The target is a type II toxin-antitoxin system RelE/ParE family toxin from Phenylobacterium.

Target sequence: MTRSVRRSAAAEQDLTDIWVTIAKDRPLVADRVLTALLEAEDRLADHPQLGRLRPELPGQLRSWSVAPFVIFYRVLEDQILVIRVLHGARDLGDALPASDGE

Starting antibody Fv, numbered sequentially along each chain: VH: QVQLVQSGAEVKKPGASVKVSCKAFGYTENQIFSHWVRQAPGQGLEWVGWISLDDGKTKYAQKFQGRVTMTRDTSISTAYMELSRLRSDDTAVYYCARIDFSLHLAFDSWGQGTMVTVSS VL: DIQMTQSPSSVSASVGDRVTIACQASQYYSNYVNWYQQRPGKAPQLLIYKVSNLHSGVPSRFSGSGSGTDFTLTINSLQPEDFATYYCQQMTVTVSTFGGGTKLEIK

The two are predicted to dock like this:
């Protein structure tokens, strides 16, 4: 209940790219997608264990789907750290270098 | 294209609240977020936050978290920013600003500004 | 999080001069870096969006450049109407941060 949401620079870029890509043709859809992702992040901050543990990925990540996107995050003492927000069809090996978390 | 008209100047005492309005004319359905930016006299620009005009979701700069509340009334195309527990260093011009759907992520429409003076 | 360091804070120049204003982000987030002109008592006006694109009606003597964390605004052949304060801004869909401003004064 007391955790805040923090995002990596890569996650901030992911959200921006998602919005810009959709808004070219469907700006109201872009807004709703962004808002759904932000609401999901807030929910994960309140209930950090909701996301599926991903032990096959580096960095003790959890994932949570907001179709067609997946939020990848870590649970920290006072916050969650959103590492990436990616389209669910992407090859995760290409997208999740541990260095983007900072 | 969008013209933004703000409410008039306000004089407040420390500890009070102020609510500034921003009405849009020439609105297109693709204008999604209303942003607020302030500027203390002789100082630079400081982003306060945004409100989604579609669903009312807000995001505030960390400095203002807990003191600012943004709302909107879509029936009259108006966004509001309320700042509570005013201090003398909240004295500033408060601007509303918008991004159009052209995907610039830049403020190409600005209100004329609302001067808020907080004096004891 | 994002900090934008803008320099110089003021500059005195003559009509016809070339002026360069710099802006540095504390870390890379995106190339959504914009420049605004503000005359005294007026709202800011967009000059340049997304690093190097001139907004409609902006004279070609203005140009923007940069990448990564380092961005510049250049005014080639300064005109009397260019004496104003200039701000850079980095923007994402969730965060916006302005530089401290550069006041351009006539010498």
């Amino acid at each position: 209940m007391t955790r805040s949401v923090r995002r990596s620079a890569a996650a901030e870029q992911d959200l921006t790219d998602i919005w810009v890509t959709i808004a070219k043709d469907r700006p109201l859809v872009a807004d709703r997608v962004l808002t759904a992702l932000l609401e999901a992040e807030d929910r994960l901050a309140d209930h950090p264990q909701l996301g599926r543990l991903r032990p096959e990925l580096p960095g003790q990540l959890r994932s949570w789907s907001v179709a067609p996107f997946v939020i990848f995050y870590r649970v920290l003492e006072d916050q969650i750290l959103v590492i990436r927000v990616l389209h669910g069809a992407r090859d995760l090996g290409d997208a999740l270098p541990a260095s983007d978390g900072e | 294209q969008v013209q933004l008209v703000q409410s008039g100047a306000e004089v407040k005492k420390p500890g009070a609240s102020v609510k500034v309005s921003c009405k849009a004319f020439g609105y297109t359905e693709n204008q999604i977020f209303s942003h607020w930016v302030r500027q203390a006299p002789g100082q630079g620009l400081e982003w306060v936050g945004w409100i989604s005009l579609d669903d009312g979701k807000t995001k505030y700069a960390q400095k203002f978290q807990g003191r600012v509340t943004m709302t909107r009334d879509t029936s009259i195309s108006t966004a509001y920013m309320e700042l509570s527990r005013l201090r003398s260093d909240d004295t500033a011009v408060y601007y509303c600003a918008r991004i159009d759907f052209s995907l610039h992520l830049a403020f190409d429409s600005w209100g004329q500004g609302t001067m808020v003076t907080v004096s004891s | 999080d994002i900090q934008m360091t803008q320099s110089p804070s003021s500059v005195s120049a003559s009509v016809g001069d070339r002026v360069t204003i710099a802006c540095q982000a504390s870390q890379y987030y995106s190339n959504y870096v914009n420049w605004y002109q503000q005359r005294p008592g007026k709202a800011p006006q967009l000059l340049i969006y997304k690093v190097s694109n001139l907004h409609s009606g902006v004279p070609s003597r203005f140009s923007g450049s940069g990448s990564g964390t380092d961005f510049t605004l250049t005014i080639n052949s300064l005109q009397p109407e260019d004496f104003a304060t200039y701000y850079c801004q980095q923007m994402t869909v969730t965060v916006s941060t302005f530089g401290g401003g550069t006041k351009l004064e006539i010498k």

All structures and outcomes here are computed predictions that have not been verified by measurement.

## Trial 1: light-chain S30R

Problem: Light-chain S30, in CDR-L1, grazes target Q13. If the S30R variant were built, would it be expected to bind better than the starting design?

Solution: Probably not; it is predicted to fall short. The model cannot place this variant on the target with confidence, so no contacts are available to explain why.

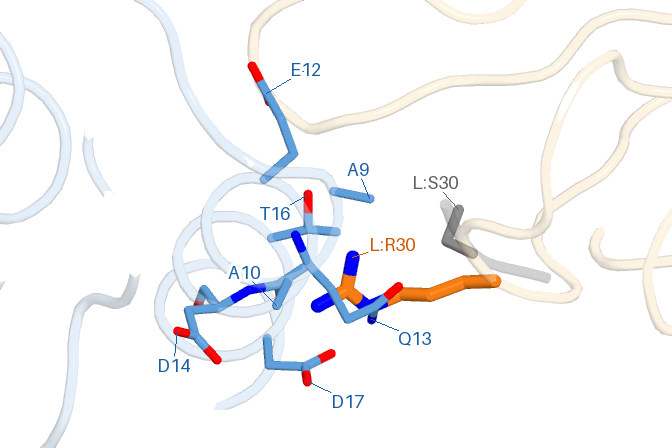
Light-chain S30R laid onto the earlier pose near target Q13 and T16, with the old side chain gray, the new one orange and target residues blue. Only one of the repeated predictions is pictured each time, with dashes for its possible hydrogen bonds; only those that persist from model to model count as bonds in the text.

## Trial 2: heavy-chain S52Y

Problem: Heavy-chain S52, in CDR-H2, lightly touches target D31. Is predicted binding preserved, improved or reduced following S52Y?

Solution: Reduced. Again no reliable bound arrangement emerges, so the idea that tyrosine is too bulky here is only a guess.

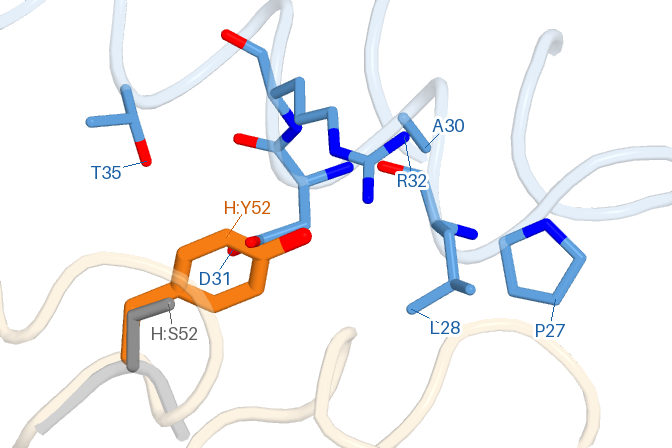
Heavy-chain S52Y laid onto the earlier pose near target D31, R32 and T35.

## Trial 3: heavy-chain F101T

Problem: Heavy-chain F101, in CDR-H3, rests against target P27. Is the F101T variant a stronger predicted binder than the starting design?

Solution: Yes, far stronger in the model, and it becomes the best design so far. T101 sits against target W19 and A23. Elsewhere, light-chain Y28 gains contact with target Q13, while heavy-chain N30 loses its packing against target P27. The smaller side chain probably lets the loop settle against the helix bearing W19.

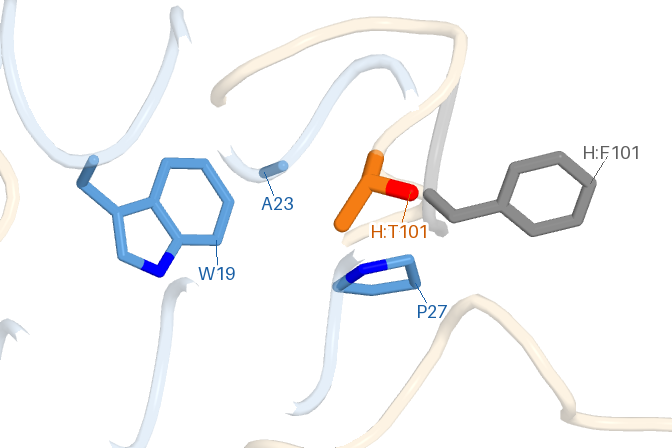
Heavy-chain F101T with target W19, A23 and P27.

## Trial 4: heavy-chain D54E

Problem: Heavy-chain D54, in CDR-H2, lies against target L28 and forms a salt bridge with target R32. Is D54E expected to increase affinity?

Solution: No; little change is expected, and D54 stays. Glutamate keeps the charge but only brushes those two residues, which suggests that a close salt bridge is not essential here.

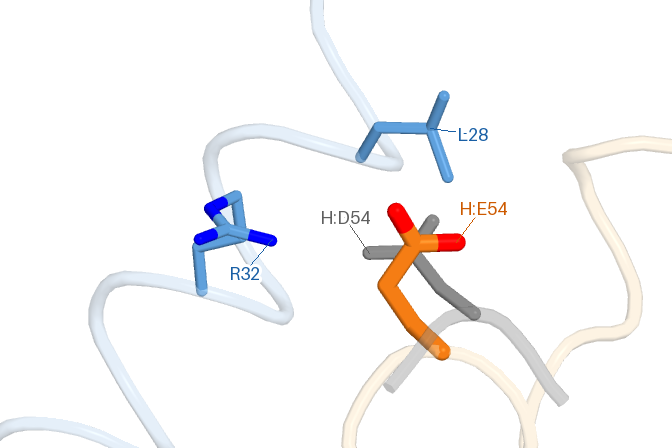
Heavy-chain D54E with target L28 and R32.

## Trial 5: heavy-chain T101M

Problem: Heavy-chain T101 contacts target W19 and A23. What does T101M do to the modelled interaction?

Solution: It loosens it, so T101 stays. Methionine reaches target W19 and P27 but gives up A23. Both methionine and phenylalanine miss A23 and fare worse than threonine, so a compact side chain seems to fit this spot best.

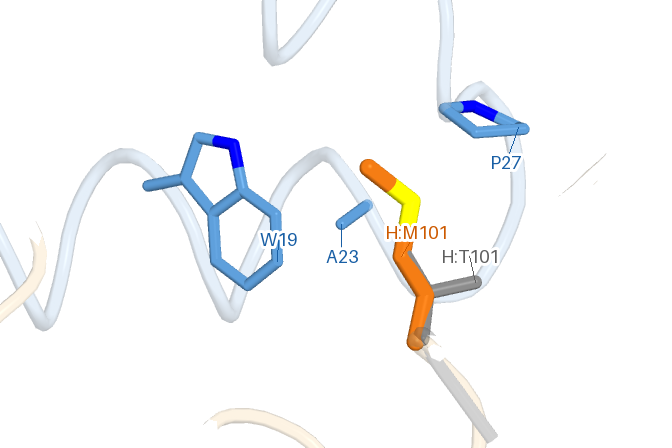
Heavy-chain T101M with target W19, A23 and P27.

## Trial 6: light-chain T94N

Problem: Light-chain T94, in CDR-L3, hydrogen-bonds to target E12. If built, would the T94N variant be expected to beat the best design so far?

Solution: Probably not; its predicted binding falls short. Asparagine keeps the bond to E12, and other contacts appear: heavy-chain L105 meets target V20, and light-chain Y28 and Y32 hydrogen-bond to target Q13 and D17, respectively. These contacts do not explain the decline.

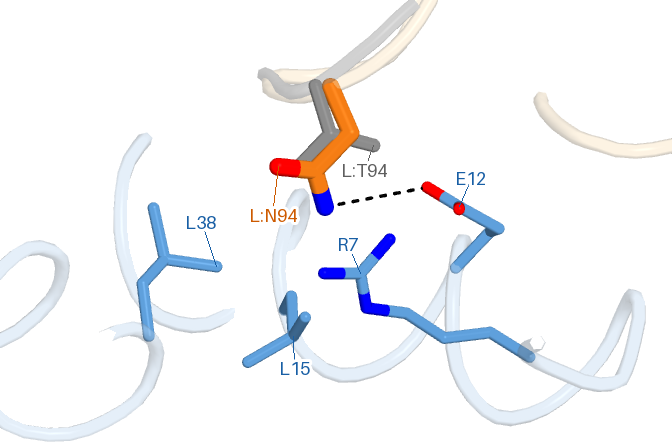
Light-chain T94N with target R7, E12, L15 and L38.

## Trial 7: heavy-chain F33V

Problem: Heavy-chain F33, in CDR-H1, packs against target W19, D31 and L34. Is computed binding preserved, improved or reduced following F33V?

Solution: Preserved, and with no gain F33 stays. Valine retains only a glancing contact with target D31, so the ring apparently contributes less than its contacts suggest.

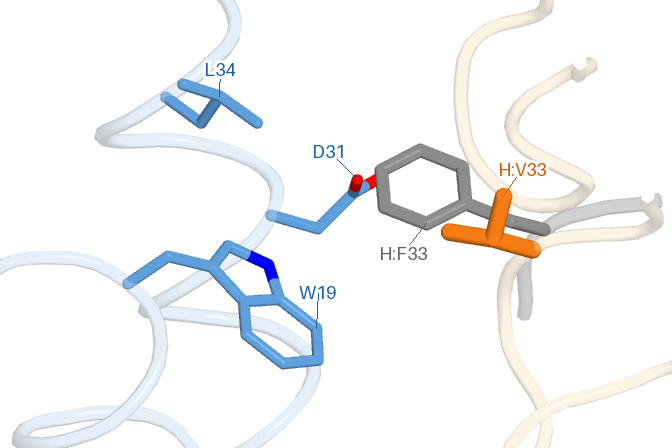
Heavy-chain F33V with target W19, D31 and L34.

## Trial 8: heavy-chain I99A

Problem: Heavy-chain I99, in CDR-H3, leans on target W19. Is the I99A variant predicted to bind more strongly than the best design so far?

Solution: No, it is predicted to be weaker. Alanine makes no lasting target contact. Heavy-chain F33 and K57 also lose their packing against target D31 and T35, respectively, although light-chain Y32 gains a hydrogen bond to target D17. Isoleucine probably gives the tryptophan nonpolar cover that a lone methyl group cannot.

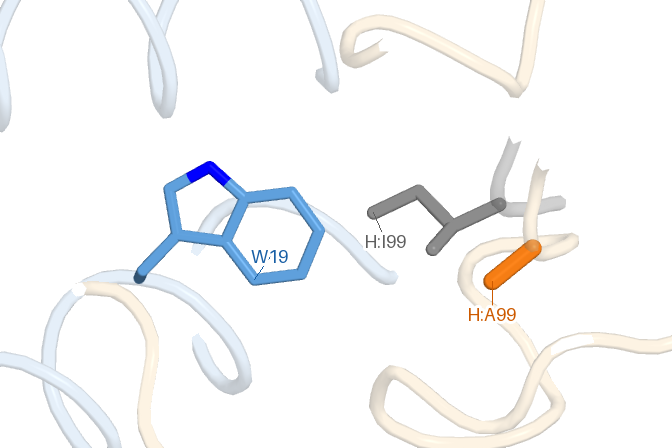
Heavy-chain I99A with target W19.

## Trial 9: light-chain Y28D

Problem: Light-chain Y28, in CDR-L1, rests on target Q13. Is Y28D expected to raise affinity?

Solution: No; it is expected to stay about level, and Y28 remains. Aspartate only skims target A9 and Q13, so aromatic packing here seems dispensable.

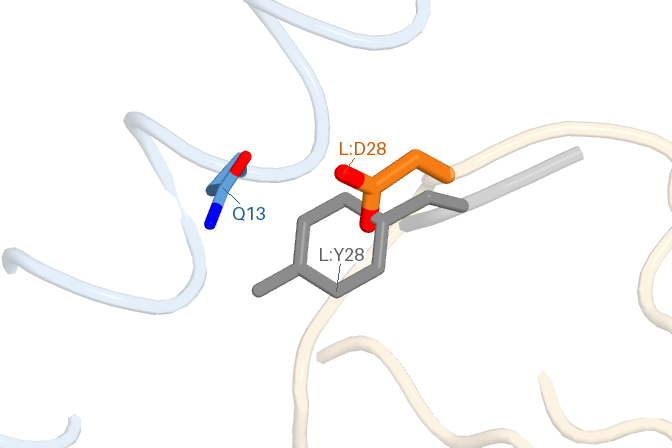
Light-chain Y28D with target Q13.

## Trial 10: heavy-chain H104G

Problem: Heavy-chain H104, in CDR-H3, makes slight contact with target W19 and V20. What does H104G do to the predicted interaction?

Solution: It tightens it, and heavy-chain F101T+H104G becomes the best design so far. Glycine just grazes target W19, so new contacts do not account for the gain. Removing a bulky, little-used side chain may relieve crowding or let the backbone bend more comfortably.

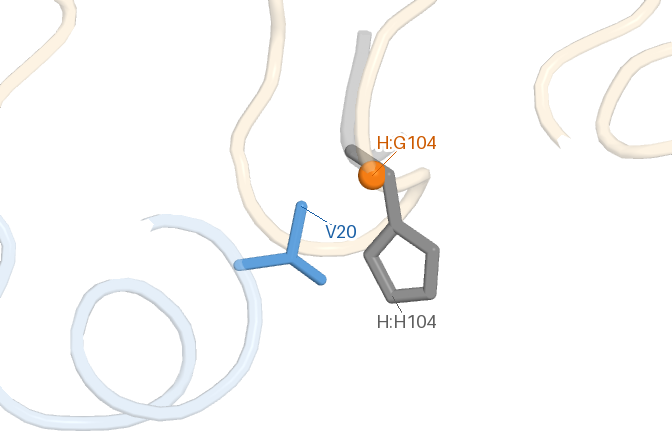
Heavy-chain H104G with target V20.

## Trial 11: light-chain S30T

Problem: Light-chain S30 now brushes target T16. Would the S30T variant, if made, be expected to bind better than the best design so far?

Solution: Probably not; the two are predicted to be even, and S30 stays. Threonine, with its extra methyl group, packs against target T16, while heavy-chain I32 gains packing with target W19 and light-chain T92 with target E12. Added contacts need not improve a design.

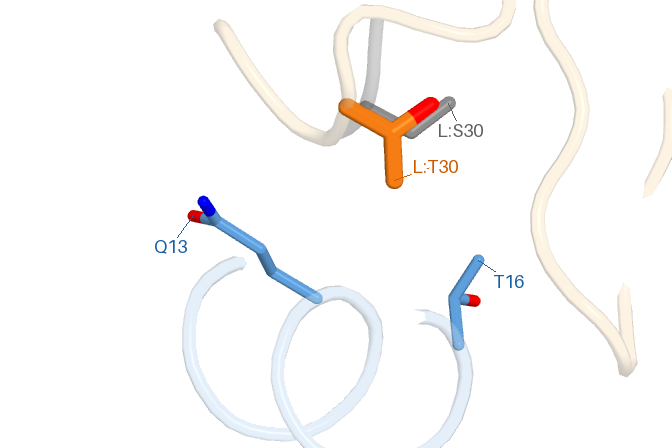
Light-chain S30T with target Q13 and T16.

## Trial 12: light-chain Q27V

Problem: Light-chain Q27, in CDR-L1, sits against target A9. Is modelled binding preserved, improved or reduced after Q27V?

Solution: Preserved, and Q27 is retained. The shorter valine hardly reaches A9, which suggests that this contact matters little.

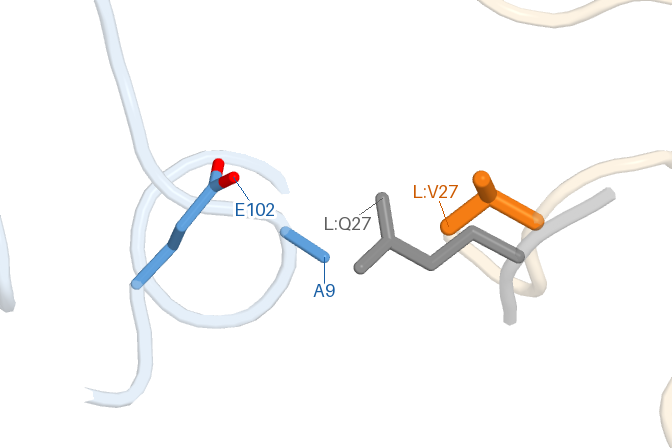
Light-chain Q27V with target A9 and E102.

## Trial 13: heavy-chain D55S

Problem: Heavy-chain D55, in CDR-H2, packs against and hydrogen-bonds to target T35, and lies near target D31. Is the D55S variant a stronger predicted binder than the best design so far?

Solution: Yes, stronger in the model, and D55S is carried forward. Serine keeps both interactions with T35. Heavy-chain E29 gains contact with target L28, while packing is lost between heavy-chain I32 and target P27 and between light-chain T94 and target R7. The likely benefit is that a neutral hydroxyl preserves the hydrogen bond without repelling the negatively charged target D31.

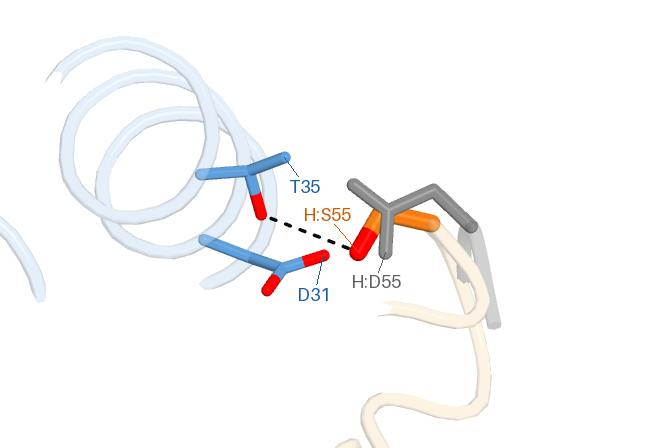
Heavy-chain D55S with target D31 and T35.

## Trial 14: light-chain T94E

Problem: Light-chain T94 still hydrogen-bonds to target E12. Is T94E expected to increase affinity?

Solution: No; a decrease is expected. Glutamate forms a salt bridge with target R7 and lies against target L38, but loses the E12 bond. Heavy-chain W50 and K59 lose their packing with L38, and heavy-chain S55 loses its hydrogen bond to target T35. Since asparagine also fares worse, threonine's small, branched shape may matter as well as its hydrogen bond.

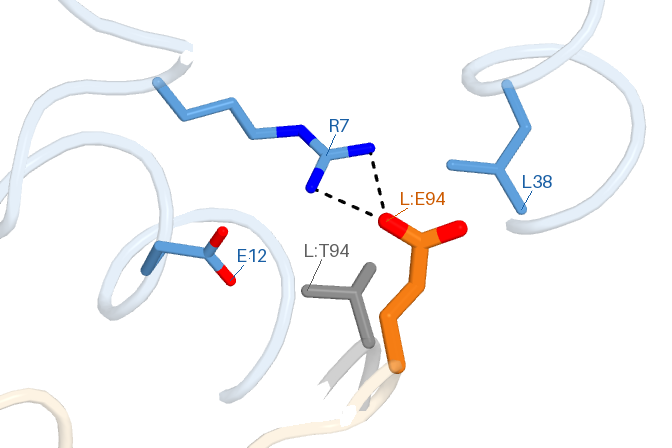
Light-chain T94E with target R7, E12 and L38.

## Trial 15: heavy-chain N30R

Problem: Heavy-chain N30, in CDR-H1, only just reaches target P27. What does N30R do to the computed interaction?

Solution: Nothing notable; it holds, and N30 stays. Arginine hydrogen-bonds to the backbone of target K24, while heavy-chain F33 loses its packing against target L34. The two effects may cancel.

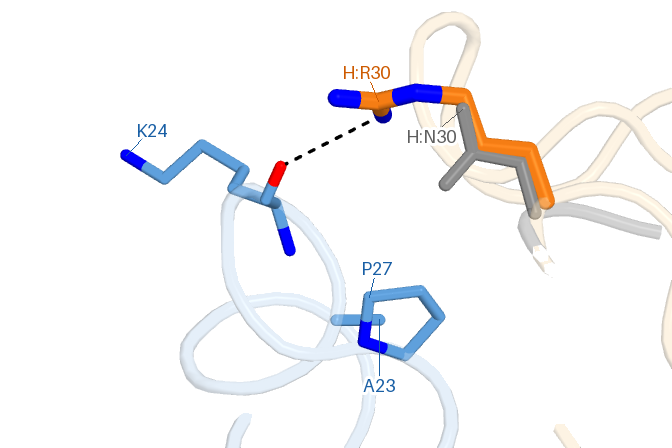
Heavy-chain N30R with target A23, K24 and P27.

## Trial 16: light-chain V95Y

Problem: Light-chain V95, in CDR-L3, has a marginal contact with target E12. If built, would the V95Y variant be expected to beat the best design so far?

Solution: Probably not; predicted binding is about equal, and V95 remains. Tyrosine finds no consistent partner on the target, so this position probably contributes little directly.

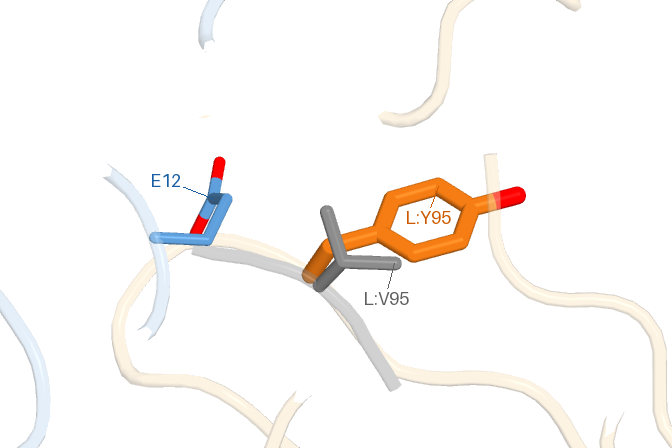
Light-chain V95Y with target E12.

## Trial 17: heavy-chain S52Y

Problem: In the best design so far, heavy-chain S52 now hydrogen-bonds to target D31. Is predicted binding preserved, improved or reduced by S52Y in this setting?

Solution: Reduced. Tyrosine presses against D31 without the hydrogen bond. Heavy-chain E29 and D54 both lose their packing with target L28, although D54 also escapes the like charge of target D31. The ring probably displaces its neighbours, which would also fit the result of trial 2.

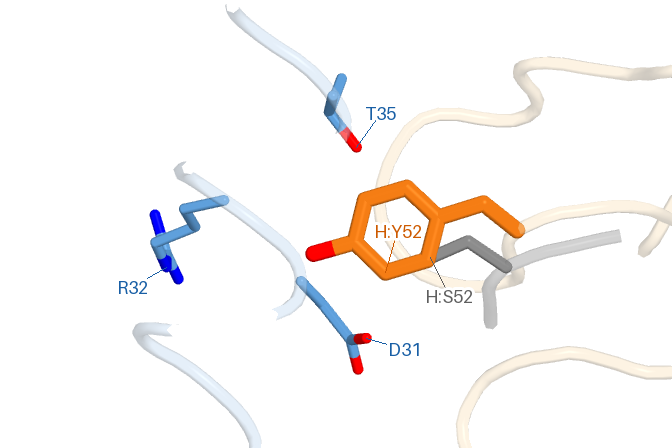
Heavy-chain S52Y with target D31, R32 and T35.

## What the target wants

The best design overall is heavy-chain D55S+F101T+H104G with the light chain unchanged. It is predicted to bind far better than the starting design, and its interface is modelled with confidence.

Final sequence: VH: QVQLVQSGAEVKKPGASVKVSCKAFGYTENQIFSHWVRQAPGQGLEWVGWISLDSGKTKYAQKFQGRVTMTRDTSISTAYMELSRLRSDDTAVYYCARIDTSLGLAFDSWGQGTMVTVSS VL: DIQMTQSPSSVSASVGDRVTIACQASQYYSNYVNWYQQRPGKAPQLLIYKVSNLHSGVPSRFSGSGSGTDFTLTINSLQPEDFATYYCQQMTVTVSTFGGGTKLEIK

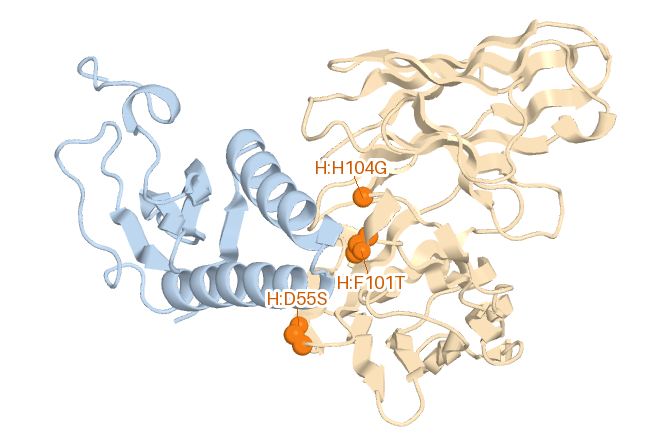
The whole final complex, with the target pale blue, the binder pale orange and the side chains that differ from the start as orange spheres.

The predictions favor a CDR-H3 that fits closely around target W19, V20 and A23. That means nonpolar bulk at heavy-chain 99, glycine rather than histidine at 104 and, above all, a compact threonine at 101. In the final model, heavy-chain T101 packs against target W19, A23 and P27 and hydrogen-bonds to the A23 backbone.

Near target D31 and T35, they favor small, neutral hydrogen-bonding side chains, with serine at heavy-chain 52 and 55. Facing target E12, they favor threonine at light-chain 94.

Other modelled contacts go untested in these trials. Light-chain V93 nestles among target L15, T16, W19 and L34, and light-chain T92 hydrogen-bonds to target E12. Heavy-chain L105 covers target W19 and V20, heavy-chain W50 covers target L34 and L38, and heavy-chain K57 pairs with target D42.

The replacements tried at heavy-chain 30, 33 and 54 and at light-chain 27, 28 and 95 make little predicted difference, as does threonine at light-chain 30. On the heavy chain, the predictions argue against tyrosine at 52, aspartate at 55, alanine at 99 and large side chains at 101. On the light chain, they argue against arginine at 30 and against asparagine or glutamate at 94, even where a new salt bridge is on offer.